Q: What is the target?

A: An acyl carrier protein from Lachnospiraceae. Every structure and outcome here is computed, and no binding has been measured.

Q: Here is the target sequence: MILDDIKEIINETFKINKEIIEMGTPLYNGGLNLNSIQLLELTVSIEEYYEKEFNPDDLTEENFSNVEKLCQLIEEKLL

And the starting binder, a nanobody: EVQLVESGGGLVQAGGSLRLSCVASGITRNAIFLAWYRQPPGNERDWVATIAIFLTRQADSVKGRFTVSRDNAKNTLYLQMNSLEPEDTATYYCWDRFSGIWGQGTLVTVSS

The two are predicted to dock like this:
């Protein structure tokens, strides 16, 4: 459910094929290989989708390392 | 409305250090893209450093000497400048990508 939302957001934001997006897929330094601007755009798109903002202290390397970590962050902080 | 106020500039001898601050107000977004730029006398603004989410980047000319950081509780962006050289003389500006707002700048003069 959150995974499906994230796949849609990534596809809409970056035109990346949803089929290559899995729980273990890294967001940067491999995987989707997003740069810092794209990570920021992703963050904003997620916040708009859930209509809630992340606490900046939660915007960490670990929380953004892969799709699974990002889904966990969303579940814990935005839902 | 967004406002950015820089401070910490001044006169310093070559080899010295300064820490600049940029206090942001009116920014309601926690996902941020803030940057430092500098404008040497008679020249265009040059990018110095950026902080986006958890990632920082510095221009090659200042890499290893300047460090950008932020204090979320104070809504403040910092630029730690070490090993200053006369070529670093400029007005330093803080910039917010989302609002497009610039601060009014703080002057740094590095004497030899």
């Amino acid at each position: 459910m959150i995974l499906d939302d994230i796949k849609e957001i990534i596809n809409e934001t970056f035109k990346i094929n949803k089929e290559i997006i899995e729980m273990g897929t890294p967001l940067y330094n491999g995987g989707l290989n997003l740069n810092s601007i794209q990570l920021l755009e992703l963050t904003v798109s997620i916040e708009e989708y859930y209509e809630k903002e992340f606490n900046p202290d939660d915007l960490t390397e670990e929380n953004f390392s892969n799709v699974e970590k990002l889904c966990q962050l969303i579940e814990e902080k935005l839902l | 409305e967004v406002q950015l106020v820089e401070s910490g500039g001044g006169l310093v001898q070559a080899g010295g250090s300064l820490r600049l601050s940029c206090v942001a107000s009116g920014i309601t977004r926690n996902a941020i893209f803030l940057a430092w730029y500098r404008q040497p006398p008679g020249n265009e603004r040059d990018w110095v450093a950026t902080i986006a989410i958890f990632l920082t980047r510095q221009a090659d000319s200042v890499k290893g000497r300047f460090t950008v950081s932020r204090d979320n509780a104070k809504n403040t962006l910092y630029l730690q400048m070490n090993s200053l050289e006369p070529e670093d003389t400029a007005t330093y500006y803080c910039w917010d990508r989302f609002s497009g707002i610039w601060g009014q700048g703080t002057l740094v003069t590095v004497s030899s």

Where is the site?

A: It is a mostly helical surface, taking in target Tyr28 and residues from Ser36 to Phe64. Numbering runs sequentially along each chain, not by an antibody scheme.

Q: What's the likely effect of Ile32→Tyr, in the binder's CDR1 loop?

A: Likely no real change in binding. Neither version can be placed reliably on the target, so there are no contacts to compare. The starting design stays.

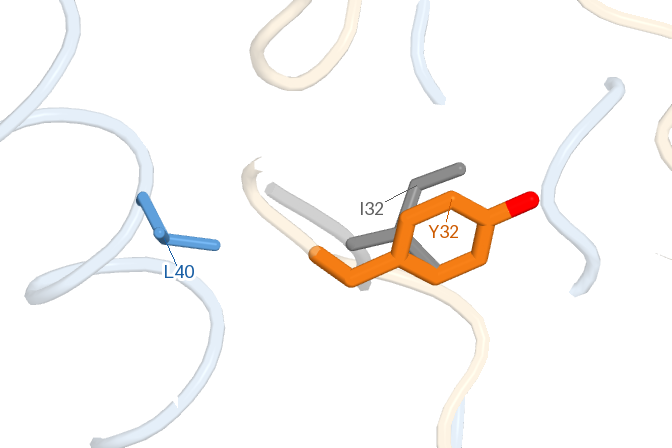
Ile32→Tyr near target Leu40, with the old side chain gray, the new one orange and the target blue. Only one of the repeated predictions is pictured each time, with dashes for its possible hydrogen bonds; only those that persist from model to model count as bonds in the text.

Q: Is binding impaired by Thr28→Leu and Ile32→Val in CDR1, with Phe54→Ser in CDR2?

A: Yes, it is predicted to be impaired. The binder's placement remains uncertain, so contacts cannot explain why. None is kept.

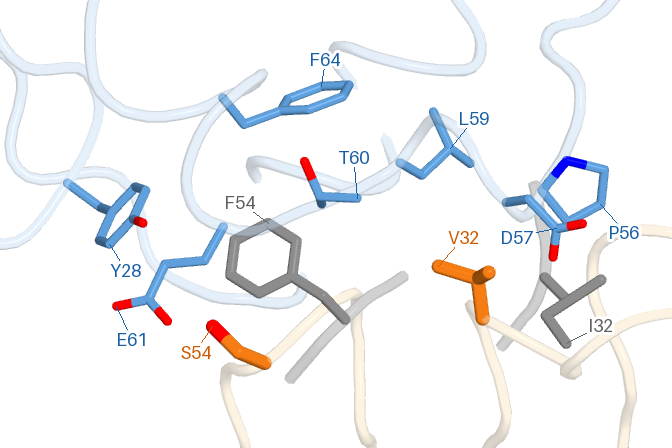
Phe54→Ser and Ile32→Val, with target Tyr28, Pro56, Leu59 and Phe64.

Q: Do Ile32→Leu, Ala52→Ile and Phe54→Trp give better affinity than the starting design has?

A: Yes, better predicted affinity, and the binder now has a well-defined position. Its Leu32 rests against target Leu40, Pro56 and Leu59. In CDR2, Ile52 meets target Ser36 and Leu40, while Trp54 spreads across target Tyr28, Leu39, Leu59, Thr60, Glu61 and Phe64. Covering this largely nonpolar patch probably helps, though no single substitution can take the credit. All three carry forward.

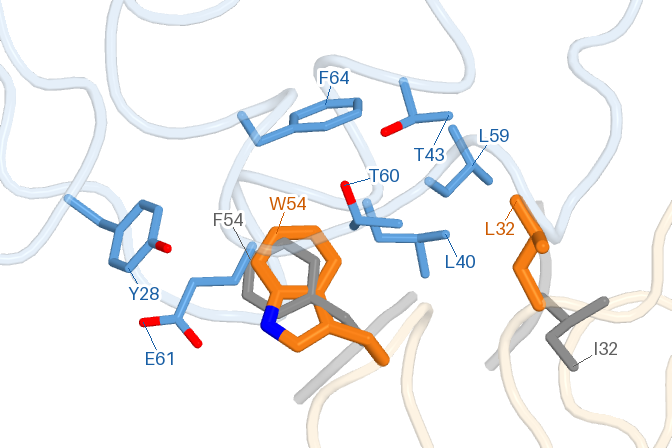
Phe54→Trp and Ile32→Leu, with target Tyr28, Leu40, Leu59 and Phe64.

Q: What's the likely effect of Thr28→Ala, Arg29→Asn and Leu32→Gly in CDR1?

A: Likely a large loss in binding, and the placement becomes uncertain again. Binder Thr28 only grazes target Glu53, but Arg29 forms a salt bridge with target Glu47, which neutral asparagine cannot do. Glycine has no side chain to replace Leu32's packing. Either loss could matter, and the set is dropped.

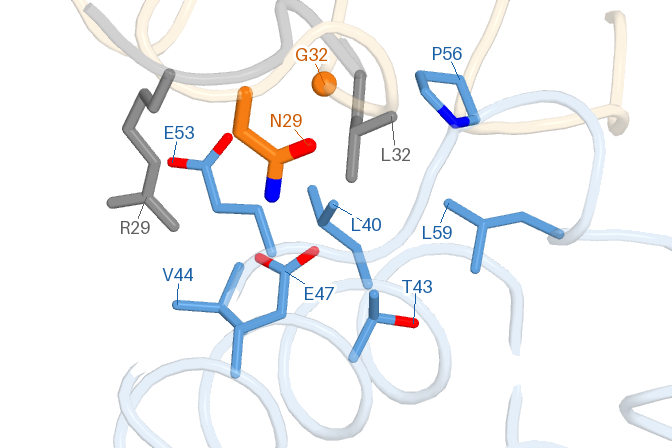
Arg29→Asn and Leu32→Gly overlaid on the earlier pose, with target Leu40, Glu47, Pro56 and Leu59.

Q: Is binding impaired by Phe33→Leu in CDR1 and Phe98→Arg in CDR3?

A: Yes, modelled binding weakens. Binder Leu33 keeps target Leu40 but loses Ile37. Arg98 trades packing against target Leu40 and Val44 for salt bridges to Glu47 and Glu53. Binder Arg29 loses its own bridge, and Leu32 shifts from target Pro56 and Leu59 to Thr43. The new charge pairs apparently don't repay the disturbed packing, so both phenylalanines stay.

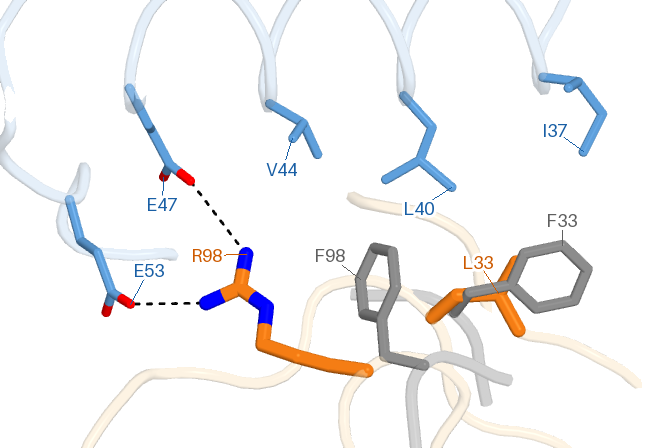
Phe98→Arg and Phe33→Leu, with target Ile37, Leu40, Val44, Glu47 and Glu53.

Q: Do Asn30→Arg in CDR1 and Phe98→Met give better affinity than the best design so far?

A: No, about equal predicted affinity. Binder Asn30 makes backbone hydrogen bonds with target Glu53 and Phe54, whereas Arg30 pairs with target Glu47 and Glu53. Meanwhile binder Arg29 loses its bridge, and Met98 only brushes target Leu40. Gains and losses may cancel, and neither substitution is kept.

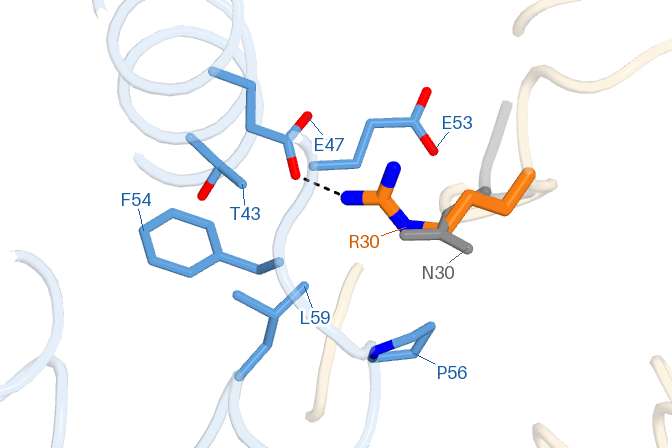
Asn30→Arg, with target Glu47, Glu53, Phe54 and Pro56.

Q: What's the likely effect of Trp54→Ser alone?

A: Likely a large loss in binding, with no reliable placement left. Small, polar serine cannot span the patch around target Tyr28, Leu39, Leu59 and Phe64, which suggests that tryptophan's broad ring is an anchor. It stays.

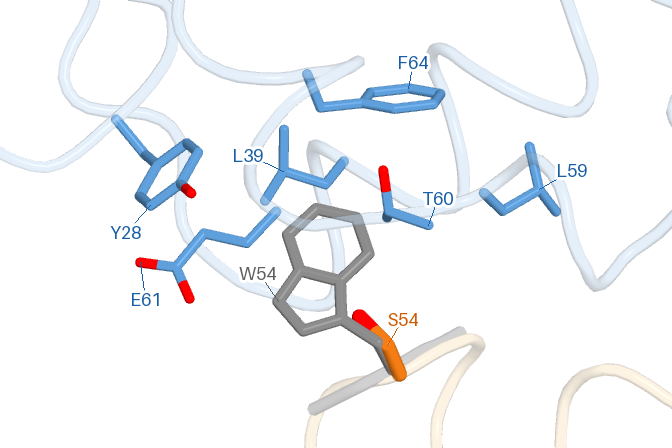
Trp54→Ser overlaid on the earlier pose, with target Tyr28, Leu39, Leu59 and Phe64.

Q: Is binding impaired by Phe33→Trp, with Ile53→Tyr in CDR2?

A: Yes, severely in the prediction, and the binder has no settled position. Before the change, Phe33 lies against target Ile37 and Leu40, and Ile53 against target Leu39, Leu40 and Leu59. The bulkier replacements may crowd this area, though either could be responsible. Both are dropped.

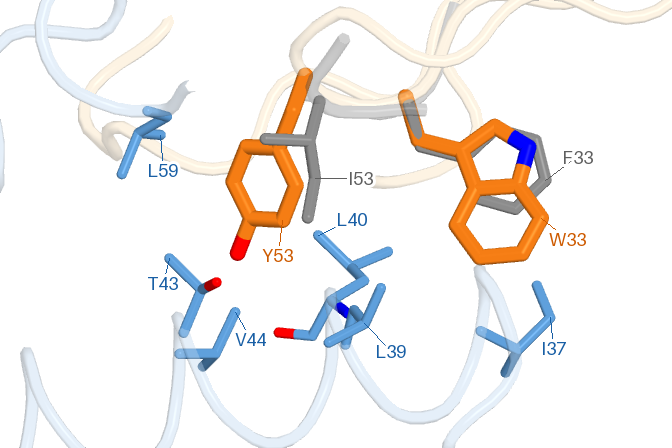
Ile53→Tyr and Phe33→Trp overlaid on the earlier pose, with target Ile37, Leu39, Leu40 and Leu59.

Q: Do Ile53→Leu and Phe98→Trp improve affinity over the best design so far?

A: Yes, computed affinity is better. Binder Leu53 keeps target Leu39 and Leu40 and exchanges Leu59 for Thr43. Trp98 gives up phenylalanine's packing and makes no consistent contact here. Leucine's different branching may fit better, but the two effects aren't separated. Both carry forward.

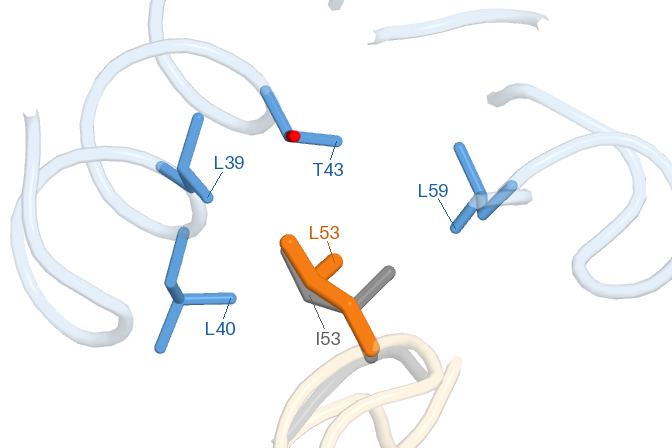
Ile53→Leu, with target Leu39, Leu40, Thr43 and Leu59.

Q: What's the likely effect of Arg29→Glu, with Leu55→Ile in CDR2?

A: Likely a loss in binding. Binder Arg29 touches target Val44 and Glu53 and pairs with Glu47. Glutamate instead puts a negative charge beside target Glu53, probably repelling it, and binder Asn30 loses its hydrogen bond there. Position 55 touches target Ser36 either way. This design is set aside.

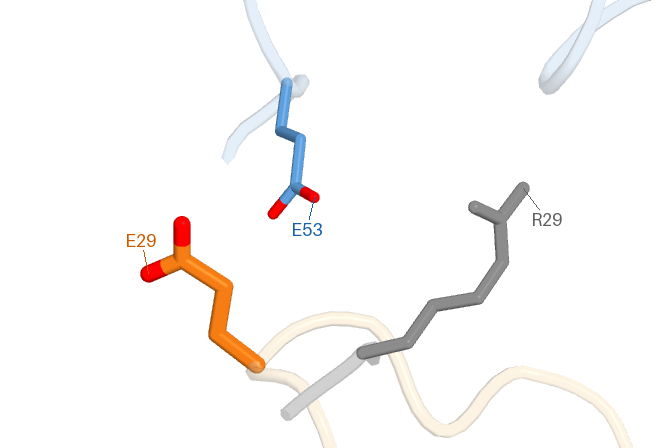
Arg29→Glu near target Glu53, with the old binder overlaid on the new pose.

Q: Is binding impaired by Leu55→Ile on its own?

A: Not at all; it's predicted to be enhanced, which points to Arg29→Glu as the cause of the previous loss. Both isomers sit against target Ser36, so the contacts don't explain the gain. Ile55 is kept.

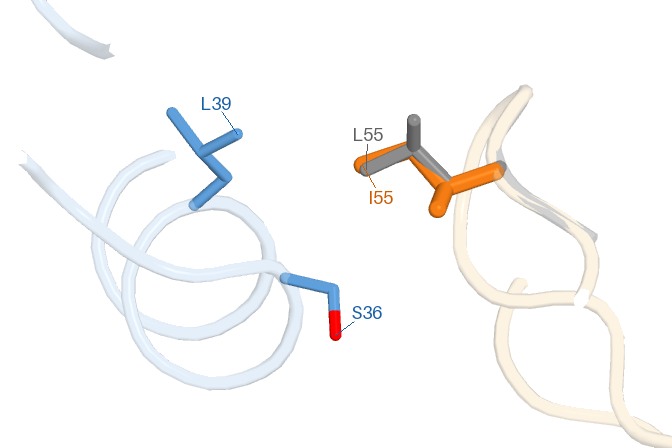
Leu55→Ile, with target Ser36 and Leu39.

Q: Do Ala31→Leu in CDR1 and Gly100→Glu in CDR3 give better affinity than the best design so far?

A: Yes, better expected affinity. Neither position touches the target consistently, before or after, and binder Asn30 loses a hydrogen bond to target Glu53, so the reason is unclear. Both carry forward.

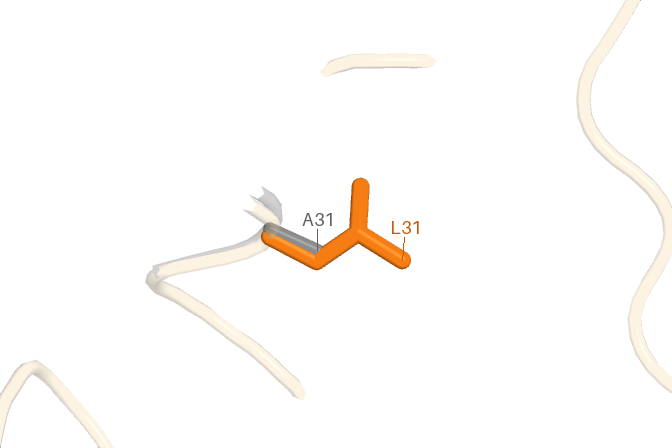
Ala31→Leu, with no target residue close enough to show.

Q: What's the likely effect of Arg29→Pro, with Gln58→Tyr in CDR2?

A: Likely a large loss in binding. Binder Arg29 by now only skims target Glu53, and neither new residue makes a lasting contact. However, binder Asn30 loses target Phe54 and Pro56, and binder Phe33 loses target Ile37. Proline's rigid backbone may distort CDR1, though tyrosine could contribute. Neither is kept.

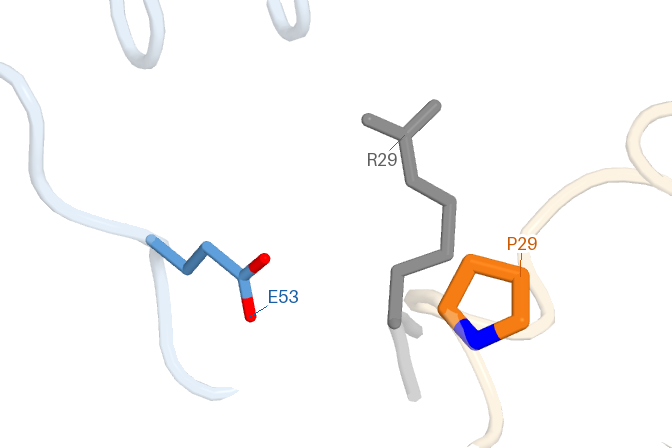
Arg29→Pro, with target Glu53.

Q: Is binding impaired by Asn30→Arg and Phe33→Tyr, with Arg57→Asp in CDR2?

A: Yes, predicted binding is impaired. Binder Arg30 adds salt bridges to target Glu47 and Glu53, Tyr33 retains target Ile37 and Leu40, and position 57 makes no stable contact either way. Binder Leu53 loses target Thr43, which may contribute. The set is dropped.

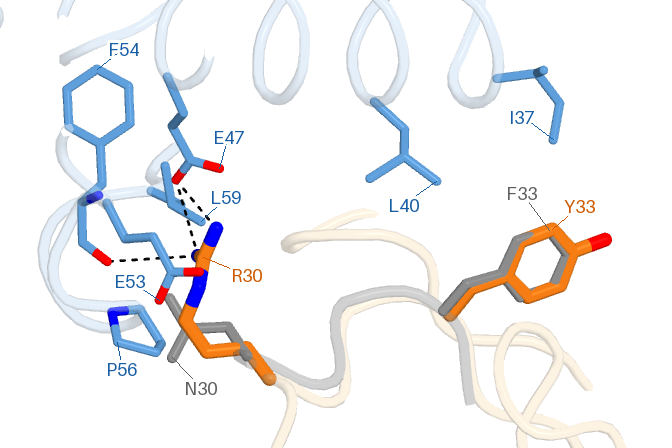
Asn30→Arg and Phe33→Tyr, with target Ile37, Leu40, Glu47 and Glu53.

Q: Do just Asn30→Arg and Phe33→Tyr give better affinity than the best design so far?

A: No, poorer modelled affinity, so the loss doesn't require Asp57. Binder Arg30 makes the same bridges, while Tyr33 keeps target Leu40 but loses Ile37. Exposed salt bridges often yield little because water competes for the charges, which may apply here. Neither is kept.

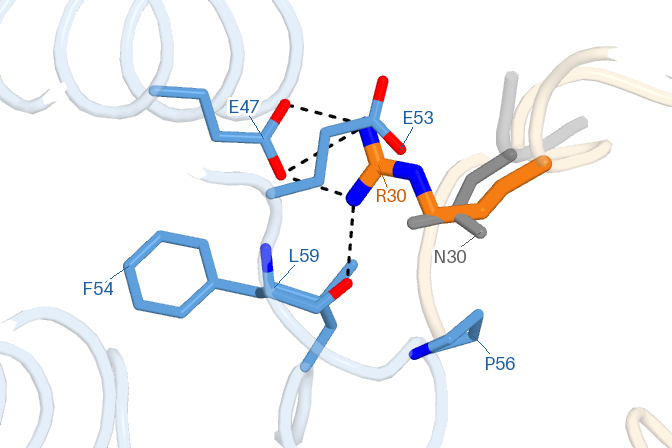
Asn30→Arg, with target Glu47, Glu53, Phe54 and Pro56.

Q: What's the likely effect of Phe33→Tyr with Trp98→Met?

A: Likely no real change. Binder Tyr33 covers target Ile37 and Leu40 as phenylalanine does. Trp98 touches target Val44 in the best design so far and methionine doesn't, suggesting that this contact is minor. Phe33 and Trp98 stay.

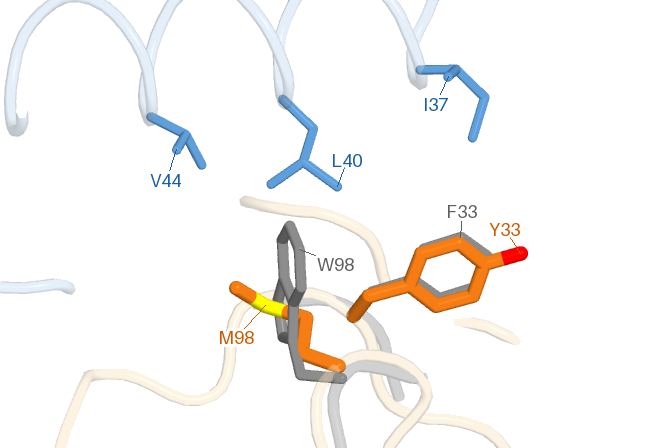
Phe33→Tyr and Trp98→Met, with target Ile37, Leu40 and Val44.

Q: Is binding impaired by Asn30→Arg with Gln58→Tyr?

A: Yes, it is expected to weaken. Binder Arg30 gains bridges to target Glu47 and Glu53 but gives up asparagine's hold on target Pro56 and the Phe54 backbone. Binder Phe33 and Leu53 also lose target Ile37 and Thr43, respectively. Added charge again seems a poor exchange for close fit, and both are dropped.

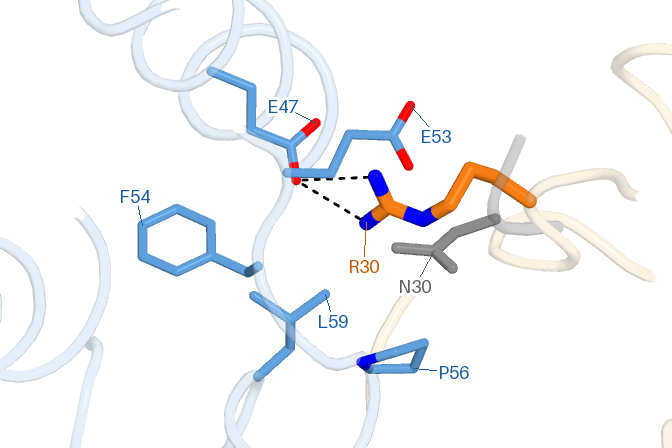
Asn30→Arg, with target Glu47, Glu53, Phe54, Pro56 and Leu59.

Q: Which design is best overall?

A: The one carrying Ala31→Leu, Ile32→Leu, Ala52→Ile, Ile53→Leu, Phe54→Trp, Leu55→Ile, Phe98→Trp and Gly100→Glu. It has a confidently modelled interface and is predicted to bind far better than the start.

Its sequence is: EVQLVESGGGLVQAGGSLRLSCVASGITRNLLFLAWYRQPPGNERDWVATIILWITRQADSVKGRFTVSRDNAKNTLYLQMNSLEPEDTATYYCWDRWSEIWGQGTLVTVSS

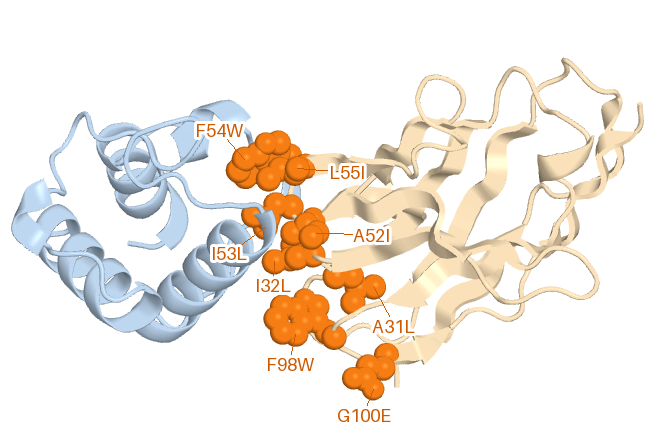
The final complex, with the target pale blue, the binder pale orange and the substituted side chains as orange spheres.

Q: What does this target want from a binder?

A: The predictions favor close nonpolar packing from CDR1 and CDR2. That means tryptophan at binder position 54, over target Tyr28, Leu39, Leu59 and Phe64; aliphatic Leu32, Ile52 and Leu53 with aromatic Phe33 around target Leu40; and Ile55 beside target Ser36. At the edge, binder Asn30 hydrogen-bonds to the target's Phe54 backbone, and framework Asn72 to target Asp57.

They disfavor serine at binder position 54 and glutamate at 29, near the target's acidic residues. Judging from combined substitutions only, they also discourage proline at 29, glycine at 32, extra bulk at 33 and 53, and arginine at 30 or 98, whose new salt bridges never accompany a predicted gain.